# Designing a minibinder against a lysozyme inhibitor

The target is a lysozyme inhibitor from Franconibacter, possibly just one domain of it. Its binding site spans several strands, which present aromatic and charged side chains, and a loop near the C-terminus. All structures and binding effects described here are computed, and none is measured.

Target sequence: MKGYNGLIMAGLIGLSLPAYADITYFSCETGKGTVALKEANGVLHYTMTKNGKEAFSFASKGQDFAGFTYNHYARYQTDYLNVSFSNGGYRYLVFSNEEGNQERRGVTVINLKNSKDYTYECTSAAVDRLNELSEKLTCDIDSAQGCE

Starting 93-residue minibinder: MKIKLILTKIKPKDEISSKKIEEVVKSYGKDIEVRKKEDSLVIIIFNPDKLEDFFKNISDKIYSIISIFYSYESGGQNEEKDKDKVIEIVKKQ

Predicted complex (target, then binder):
Amino acid sequence: MKGYNGLIMAGLIGLSLPAYADITYFSCETGKGTVALKEANGVLHYTMTKNGKEAFSFASKGQDFAGFTYNHYARYQTDYLNVSFSNGGYRYLVFSNEEGNQERRGVTVINLKNSKDYTYECTSAAVDRLNELSEKLTCDIDSAQGCE
Amino acid sequence: MKIKLILTKIKPKDEISSKKIEEVVKSYGKDIEVRKKEDSLVIIIFNPDKLEDFFKNISDKIYSIISIFYSYESGGQNEEKDKDKVIEIVKKQ
């Protein structure tokens, strides 16, 4: 397209670059459906999609993905990383955990009234950029996992 | 699935209570460690078989529980019962 040359008076770029692109920080299949953490238009979204329909969602509020926090426990050959939020008396914790050579990913849903939890582990290969997402979040200082 | 690691974040009533709890942690050697954070302690329990004994050895009147984390091996049986037992032990203290 000759228009490229016309656009780039200084020989630049600008073309074909997305003006804005959605970012997927986490996505996997679980026994409960597809879990995802995605950024669109400066808003972070958690979704659980079952049978092609969104069964649950939560969006950040305000700036800097408010409503979401991270925690990171690091020790030799042990690395537990998560991003979490609370909604409706539950805490949702999307995790990427390493122990030795084993990796486990998924979402844990914690009932805040009785502390009982339910974990839905990834059954498929996951998109996992939680470390990048955590750099944009505040840490939950009340978590036993800490802020490492 | 077998629980492998338990982290319990607690808030001691005061500095004397904090020191008492740290002294108890020392008696468990490598099975239990503590990380001190400003006005809280994170008790790291590497041997879950020591969980109940540890919490019996500290008075529940000298601290409050902030949060609990635990990890476990995948594929285990009785996972729900193991989790329920940890919660019962820690929350009843």
């Amino acid at each position: 397209m000759k228009g490229y040359n016309g656009l780039i008076m200084a020989g630049l770029i600008g073309l074909s670059l997305p003006a804005y692109a959605d970012i997927t920080y986490f996505s996997c299949e679980t026994g409960k459906g597809t879990v995802a953490l995605k950024e669109a238009n400066g808003v972070l979204h958690y979704t659980m999609t079952k049978n092609g329909k969104e069964a649950f969602s939560f969006a950040s509020k305000g700036q800097d993905f408010a409503g979401f926090t991270y925690n990171h426990y690091a020790r030799y050959q042990t690395d537990y990383l998560n991003v979490s939020f609370s909604n409706g008396g539950y805490r949702y914790l999307v995790f990427s955990n390493e122990e030795g050579n084993q990796e486990r990913r998924g979402v844990t849903v914690i009932n805040l009234k009785n502390s009982k939890d339910y974990t839905y582990e990834c059954t498929s290969a996951a998109v996992d950029r939680l470390n990048e997402l955590s750099e944009k979040l505040t840490c939950d200082i009340d978590s036993a996992q800490g802020c490492e | 699935m077998k629980i492998k690691l338990i982290l319990t974040k607690i808030k001691p009533k005061d500095e004397i209570s904090s020191k008492k709890i740290e002294e108890v942690v020392k008696s468990y050697g490598k099975d239990i460690e503590v990380r001190k954070k400003e006005d809280s302690l994170v008790i790291i329990i590497f041997n879950p078989d020591k969980l109940e004994d540890f919490f019996k050895n500290i008075s529940d009147k000298i601290y409050s529980i902030i949060s609990i984390f635990y990890s476990y091996e995948s594929g285990g049986q009785n996972e729900e019962k193991d989790k329920d037992k940890v919660i019962e032990i820690v929350k009843k203290q």

Each design mutates the parent sequence, meaning the best binder up to that point, and is compared with it.

## Strand 4 and helix 3

Relative to the starting parent, S67V+E80D is predicted to bind far worse. Binder S67 hydrogen-bonds to the backbone of target D142 and A144, while E80 forms a salt bridge with target K116. Valine has no hydroxyl and aspartate has less reach, so either could be responsible. No reliable complex emerges.

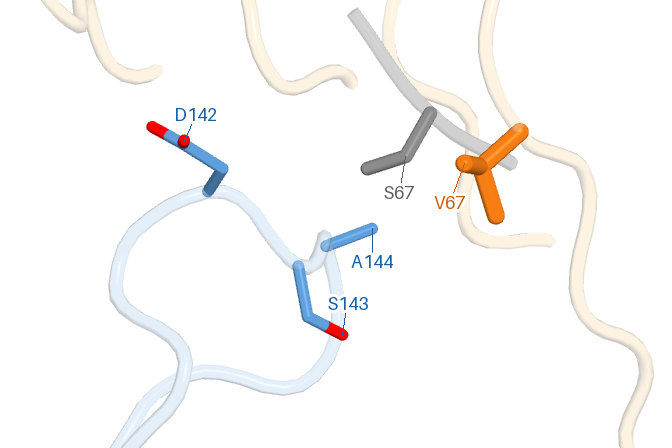
S67V beside target D142, S143 and A144, with the old side chain gray, the new one orange and target residues blue. Throughout, dashed lines are the polar contacts of just the one model drawn; the text goes by what most predictions agree on, which may be fewer bonds.

F69M+S71H+I87V greatly weakens the predicted association. In the parent, F69 rests against target Y80 and Q145, S71 hydrogen-bonds to target Y80 and E99, and I87 contacts target S115. The new placement is uncertain, and the three effects cannot be separated.

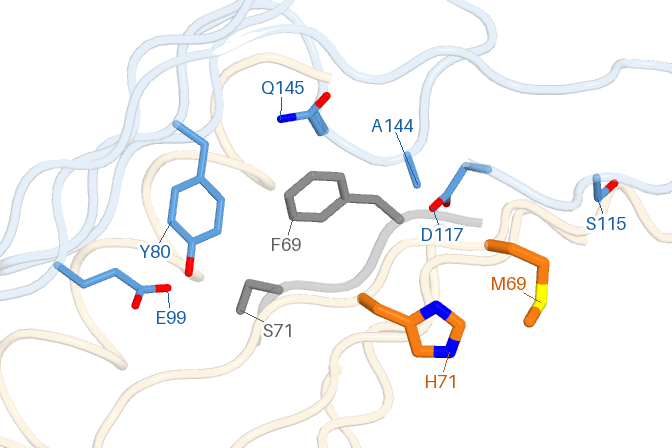
F69M and S71H, overlaid on the parent's pose, with target Y80, E99 and Q145.

Carrying I87T, the binder forms a much weaker modelled interaction, with no dependable pose. Threonine puts a smaller, polar group where isoleucine meets target S115. Nonpolar bulk may support that contact or the binder's own helix 3.

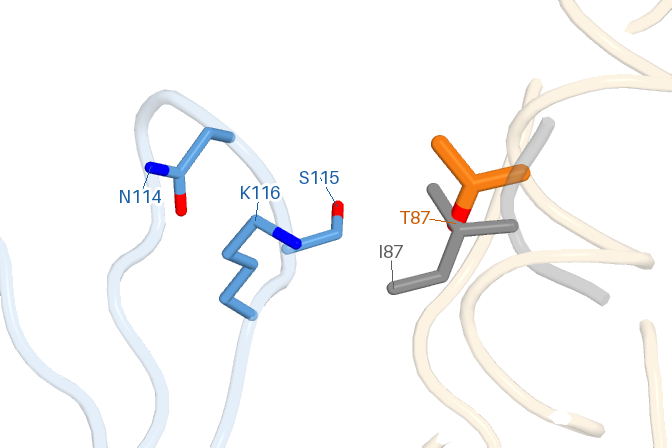
I87T near target N114, S115 and K116.

For Y70S+Y72R, the prediction is a large loss in affinity. Binder Y70 hydrogen-bonds to target D117, and the backbone of Y72 bonds to target R104. Serine may be too short, or the added arginine may repel R104, but the model is too uncertain to tell.

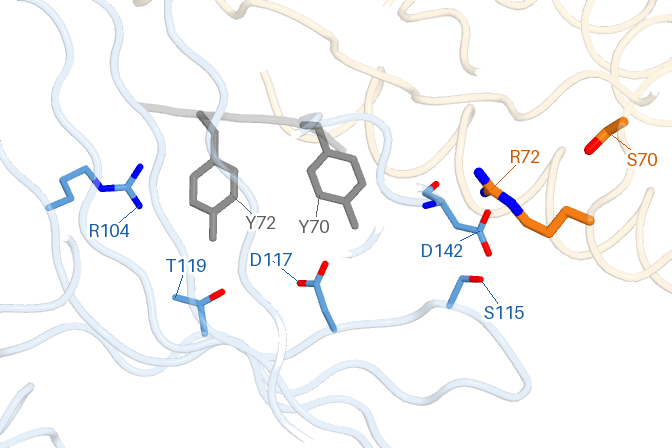
Y70S and Y72R, overlaid on the parent's pose, with target R104 and D117.

## Around target Y73 and R75

R35N seems to hurt predicted binding badly and leaves the pose unresolved. On binder strand 2, R35 forms a salt bridge with target E148 despite lying near the like-charged target R75. Short, neutral asparagine gives up that bridge, which apparently outweighs any relief from repulsion.

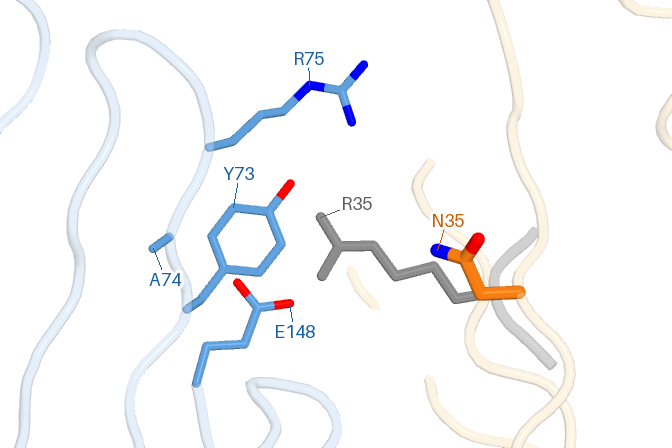
R35N, overlaid on the parent's pose, with target R75 and E148.

F46H is expected to bind far worse than the parent. The phenylalanine, in a binder loop, lies against target R75. No trustworthy pose is found for histidine, whose smaller, more polar ring may be a poorer partner for arginine.

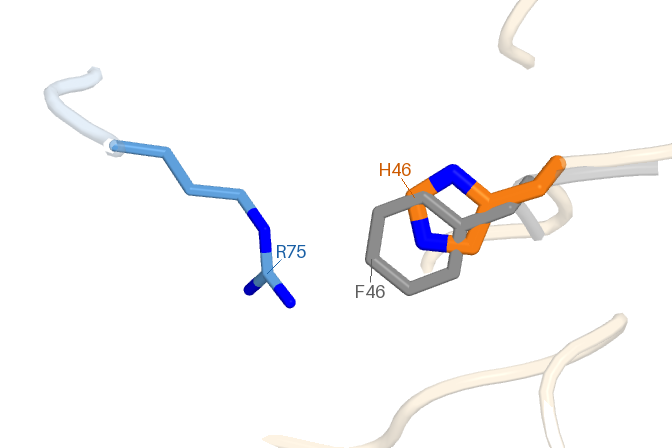
F46H, overlaid on the parent's pose, with target R75.

I44P+S67N+F69V sharply weakens the computed association, and no clear complex forms. Binder I44 only grazes target Y73, but proline could disrupt strand 3. The other mutations alter the hydrogen bonding to the target loop and remove the ring against target Y80, so the cause is ambiguous.

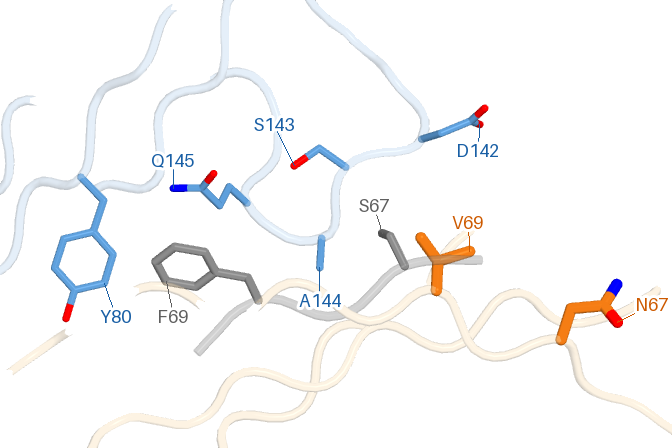
S67N and F69V, overlaid on the parent's pose, with target Y80, D142, A144 and Q145.

With L7Y+I44Q+I89R, the modelled interaction is stronger than the parent's. On binder strand 1, Y7 keeps leucine's contacts with target Y73 and A144 but loses Q145. Binder Q44 now packs against target Y73 and hydrogen-bonds to R75. In binder helix 3, R89 bonds to the backbone of target S115, where isoleucine had no lasting contact.

Long polar side chains plausibly help by reaching new partners, although the pose also shifts and no single mutation can be credited. This design becomes the parent.

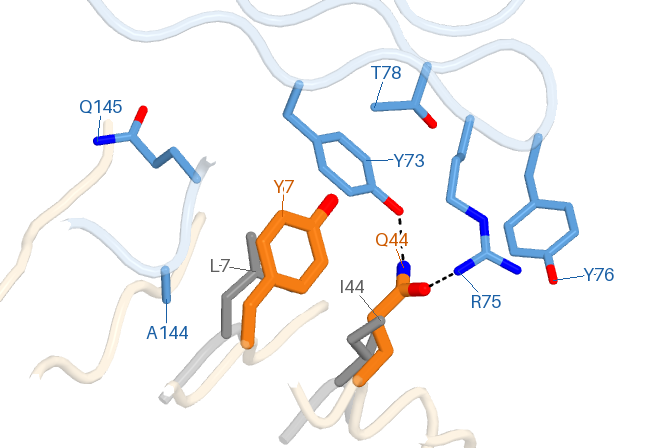
L7Y and I44Q with target Y73, R75, A144 and Q145.

## Strands 4 and 5 and the connecting loop

The forecast for S74N+N78A+R89I is a steep drop in affinity, without a credible pose. In the parent, the S74 backbone bonds to target R104. Binder N78 packs against target I110 and hydrogen-bonds to D117 and the S115 backbone. Alanine cannot make those bonds, nor can isoleucine replace the one from R89, which may explain the drop.

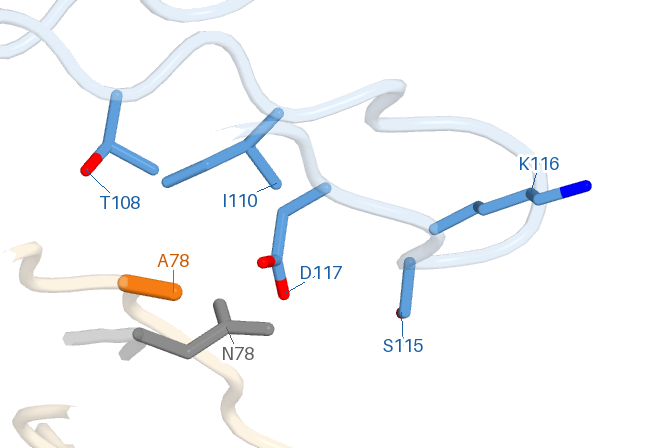
N78A with target I110, S115 and D117.

Y72H+N78D+E80G appears very harmful to predicted binding. In the current parent, binder Y72 hydrogen-bonds to target D117, and E80 to target S115. Both side chains are replaced, and aspartate at binder position 78 would face the negative D117. Repulsion is plausible, but no firm pose is available to show it.

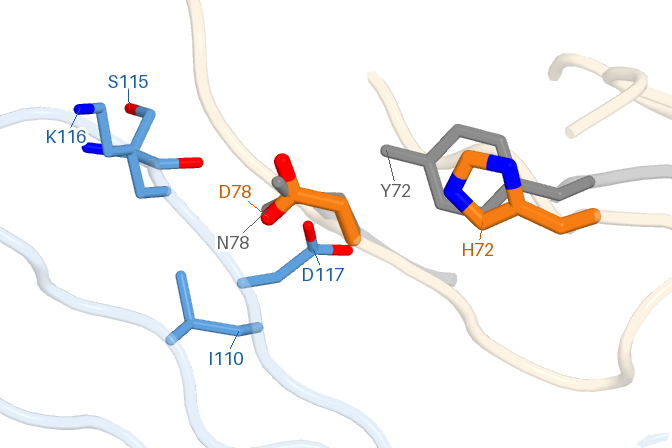
Y72H and N78D with target I110, S115 and D117.

F69W is predicted to bind better than the parent and is carried forward. Tryptophan packs against target Y80 and Q145, as phenylalanine does. Binder L5 gains contact with target Y80, while binder S71 loses it and R35 stops packing against target R75. These exchanges do not clearly explain the gain.

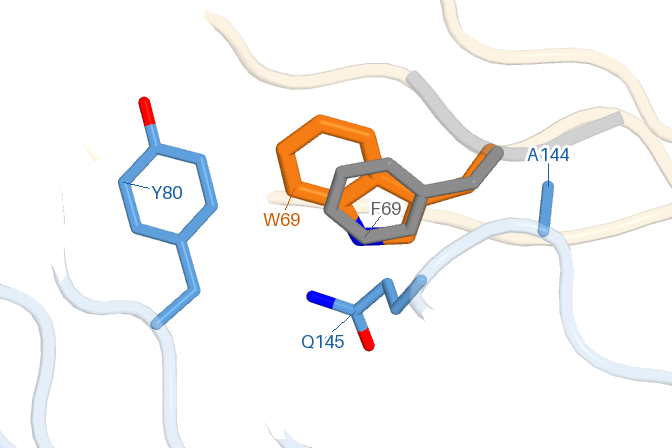
F69W with target Y80, A144 and Q145.

S74D weakens the predicted association. The backbone bond to target R104 survives, and binder W69 even gains a hydrogen bond to target Q145. The contacts do not account for the loss, though the added negative charge may be unwelcome.

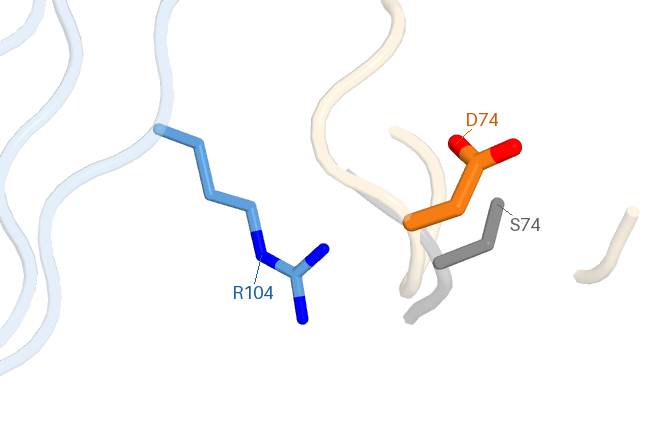
S74D beside target R104.

Carrying N78Y+K85Y, the binder has a far weaker computed interaction and no well-defined placement. In the parent, K85 only brushes target K113, N114 and S115, whereas N78 bonds to both S115 and D117. That makes the bulky ring at position 78 the likelier cause, though this pair cannot prove it.

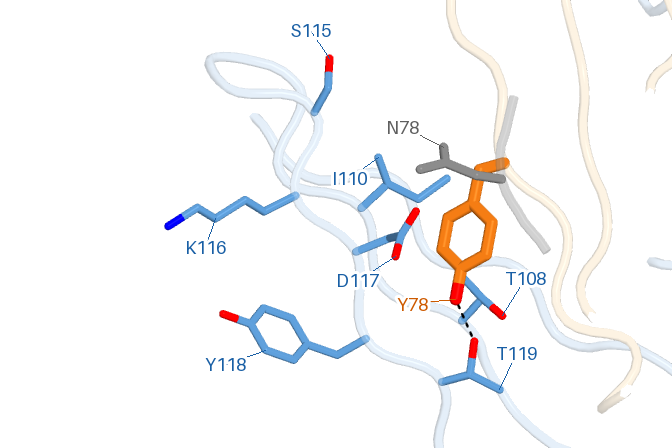
N78Y with target T108, I110, S115, D117 and T119.

## Across the target's aromatic patch and sheet

For Y7L+W69V, the prediction is a gain in affinity. Binder Y7, by now hydrogen-bonded to target Y73 and packed against Y73 and Y80, reverts to leucine, which touches Y73, A144 and Q145. Binder V69 trades tryptophan's contacts with target Y80 and Q145 for A144. Elsewhere, binder K4 gains a hydrogen bond to target Y80, and R35 gains one to the target A74 backbone.

The two smaller side chains may fit well together. Their shares are unknown, but V69 also appeared in an earlier losing design, so context matters. This design is the new parent.

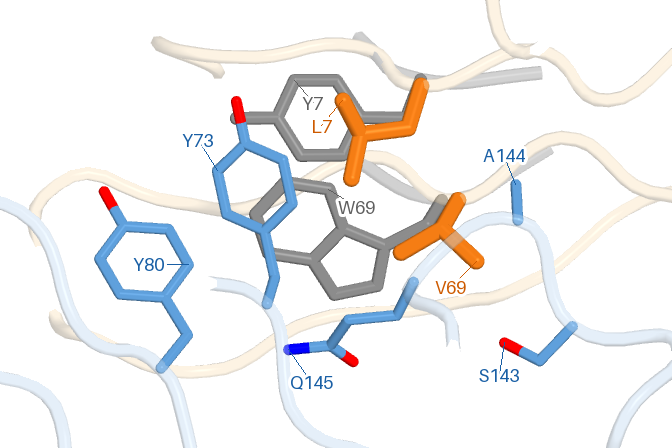
Y7L and W69V with target Y73, Y80, A144 and Q145.

L5F+E73D+Q77K seems to damage modelled binding severely. Binder F5 adds target Y80 to leucine's contact with Y73. However, binder D73 loses the backbone bond to target R104, and K77 exchanges glutamine's contact with target L93 and bond to Q145 for a salt bridge with D117. Binder R35 and F46 also lose contacts with target A74 and R75, respectively. The additions apparently cannot offset these losses.

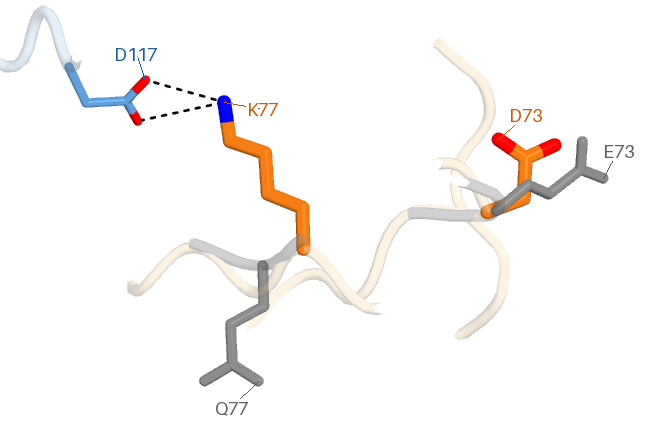
E73D and Q77K with target D117, the old binder overlaid on the new pose.

N78Y alone is expected to bind far worse than the parent. Tyrosine packs against target T108 and D117 and hydrogen-bonds to T119, but gives up asparagine's contact with I110 and its bonds to S115 and D117. Binder Y72 also loses its bond to D117. This isolated mutation suggests that the spot needs a compact, neutral amide, consistent with the losing designs containing alanine or aspartate.

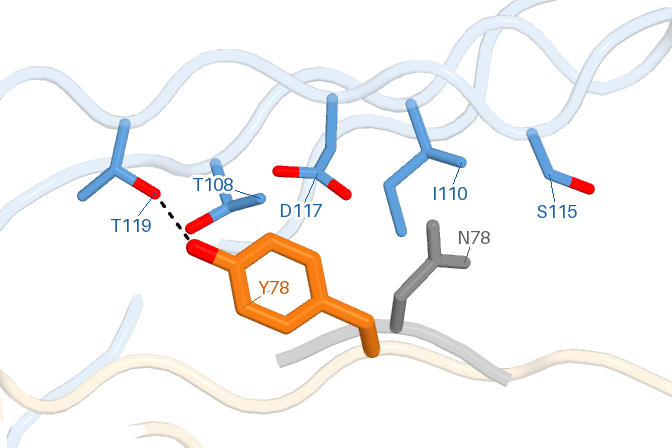
N78Y with target T108, I110, S115, D117 and T119.

V69F+S74N leaves the predicted association about the same, so the parent is retained. Binder F69 contacts target Y80 and Q145 in place of A144, and N74 packs against target T119 and E121, which serine hardly reaches. Meanwhile, binder K4 loses its bond to target Y80, and S67 loses packing but gains a hydrogen bond along the target loop. These changes may cancel.

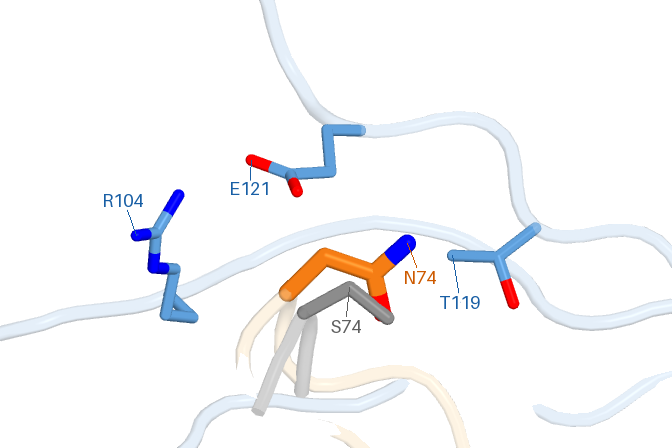
S74N with target R104, T119 and E121.

## What the predictions favor

The best design differs from the start by I44Q+F69V+I89R. It is predicted to bind far better, with a confidently modelled interface.

Final sequence: MKIKLILTKIKPKDEISSKKIEEVVKSYGKDIEVRKKEDSLVIQIFNPDKLEDFFKNISDKIYSIISIVYSYESGGQNEEKDKDKVIERVKKQ

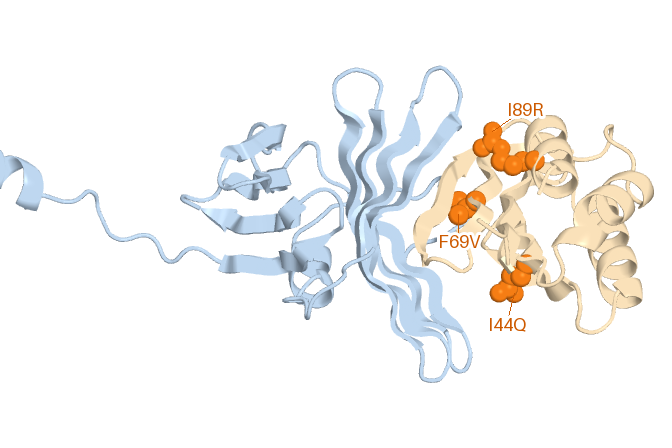
The final complex, with the target pale blue, the binder pale orange and side chains that differ from the start as orange spheres.

The predictions favor nonpolar packing beside precisely placed polar groups. Binder L5 and L7 cover target Y73, with Q44 adding a hydrogen bond there, and F46 lies against target R75. Along the target loop, binder S67 bonds to the A144 backbone and R35 pairs with E148. Position 69 accommodates valine or an aromatic ring, depending on the surrounding sequence.

Near target S115 and D117, the models favor the small amide of binder N78, supported by Y72 and the long reach of R89. The latter, like Q44, was introduced only in combination, so its individual value is uncertain.

The clearest mutations to avoid are R35N, F46H, N78Y and I87T, each a large predicted loss alone in its parent, along with the less costly S74D. A new contact elsewhere need not repay the loss of a well-placed hydrogen bond or salt bridge.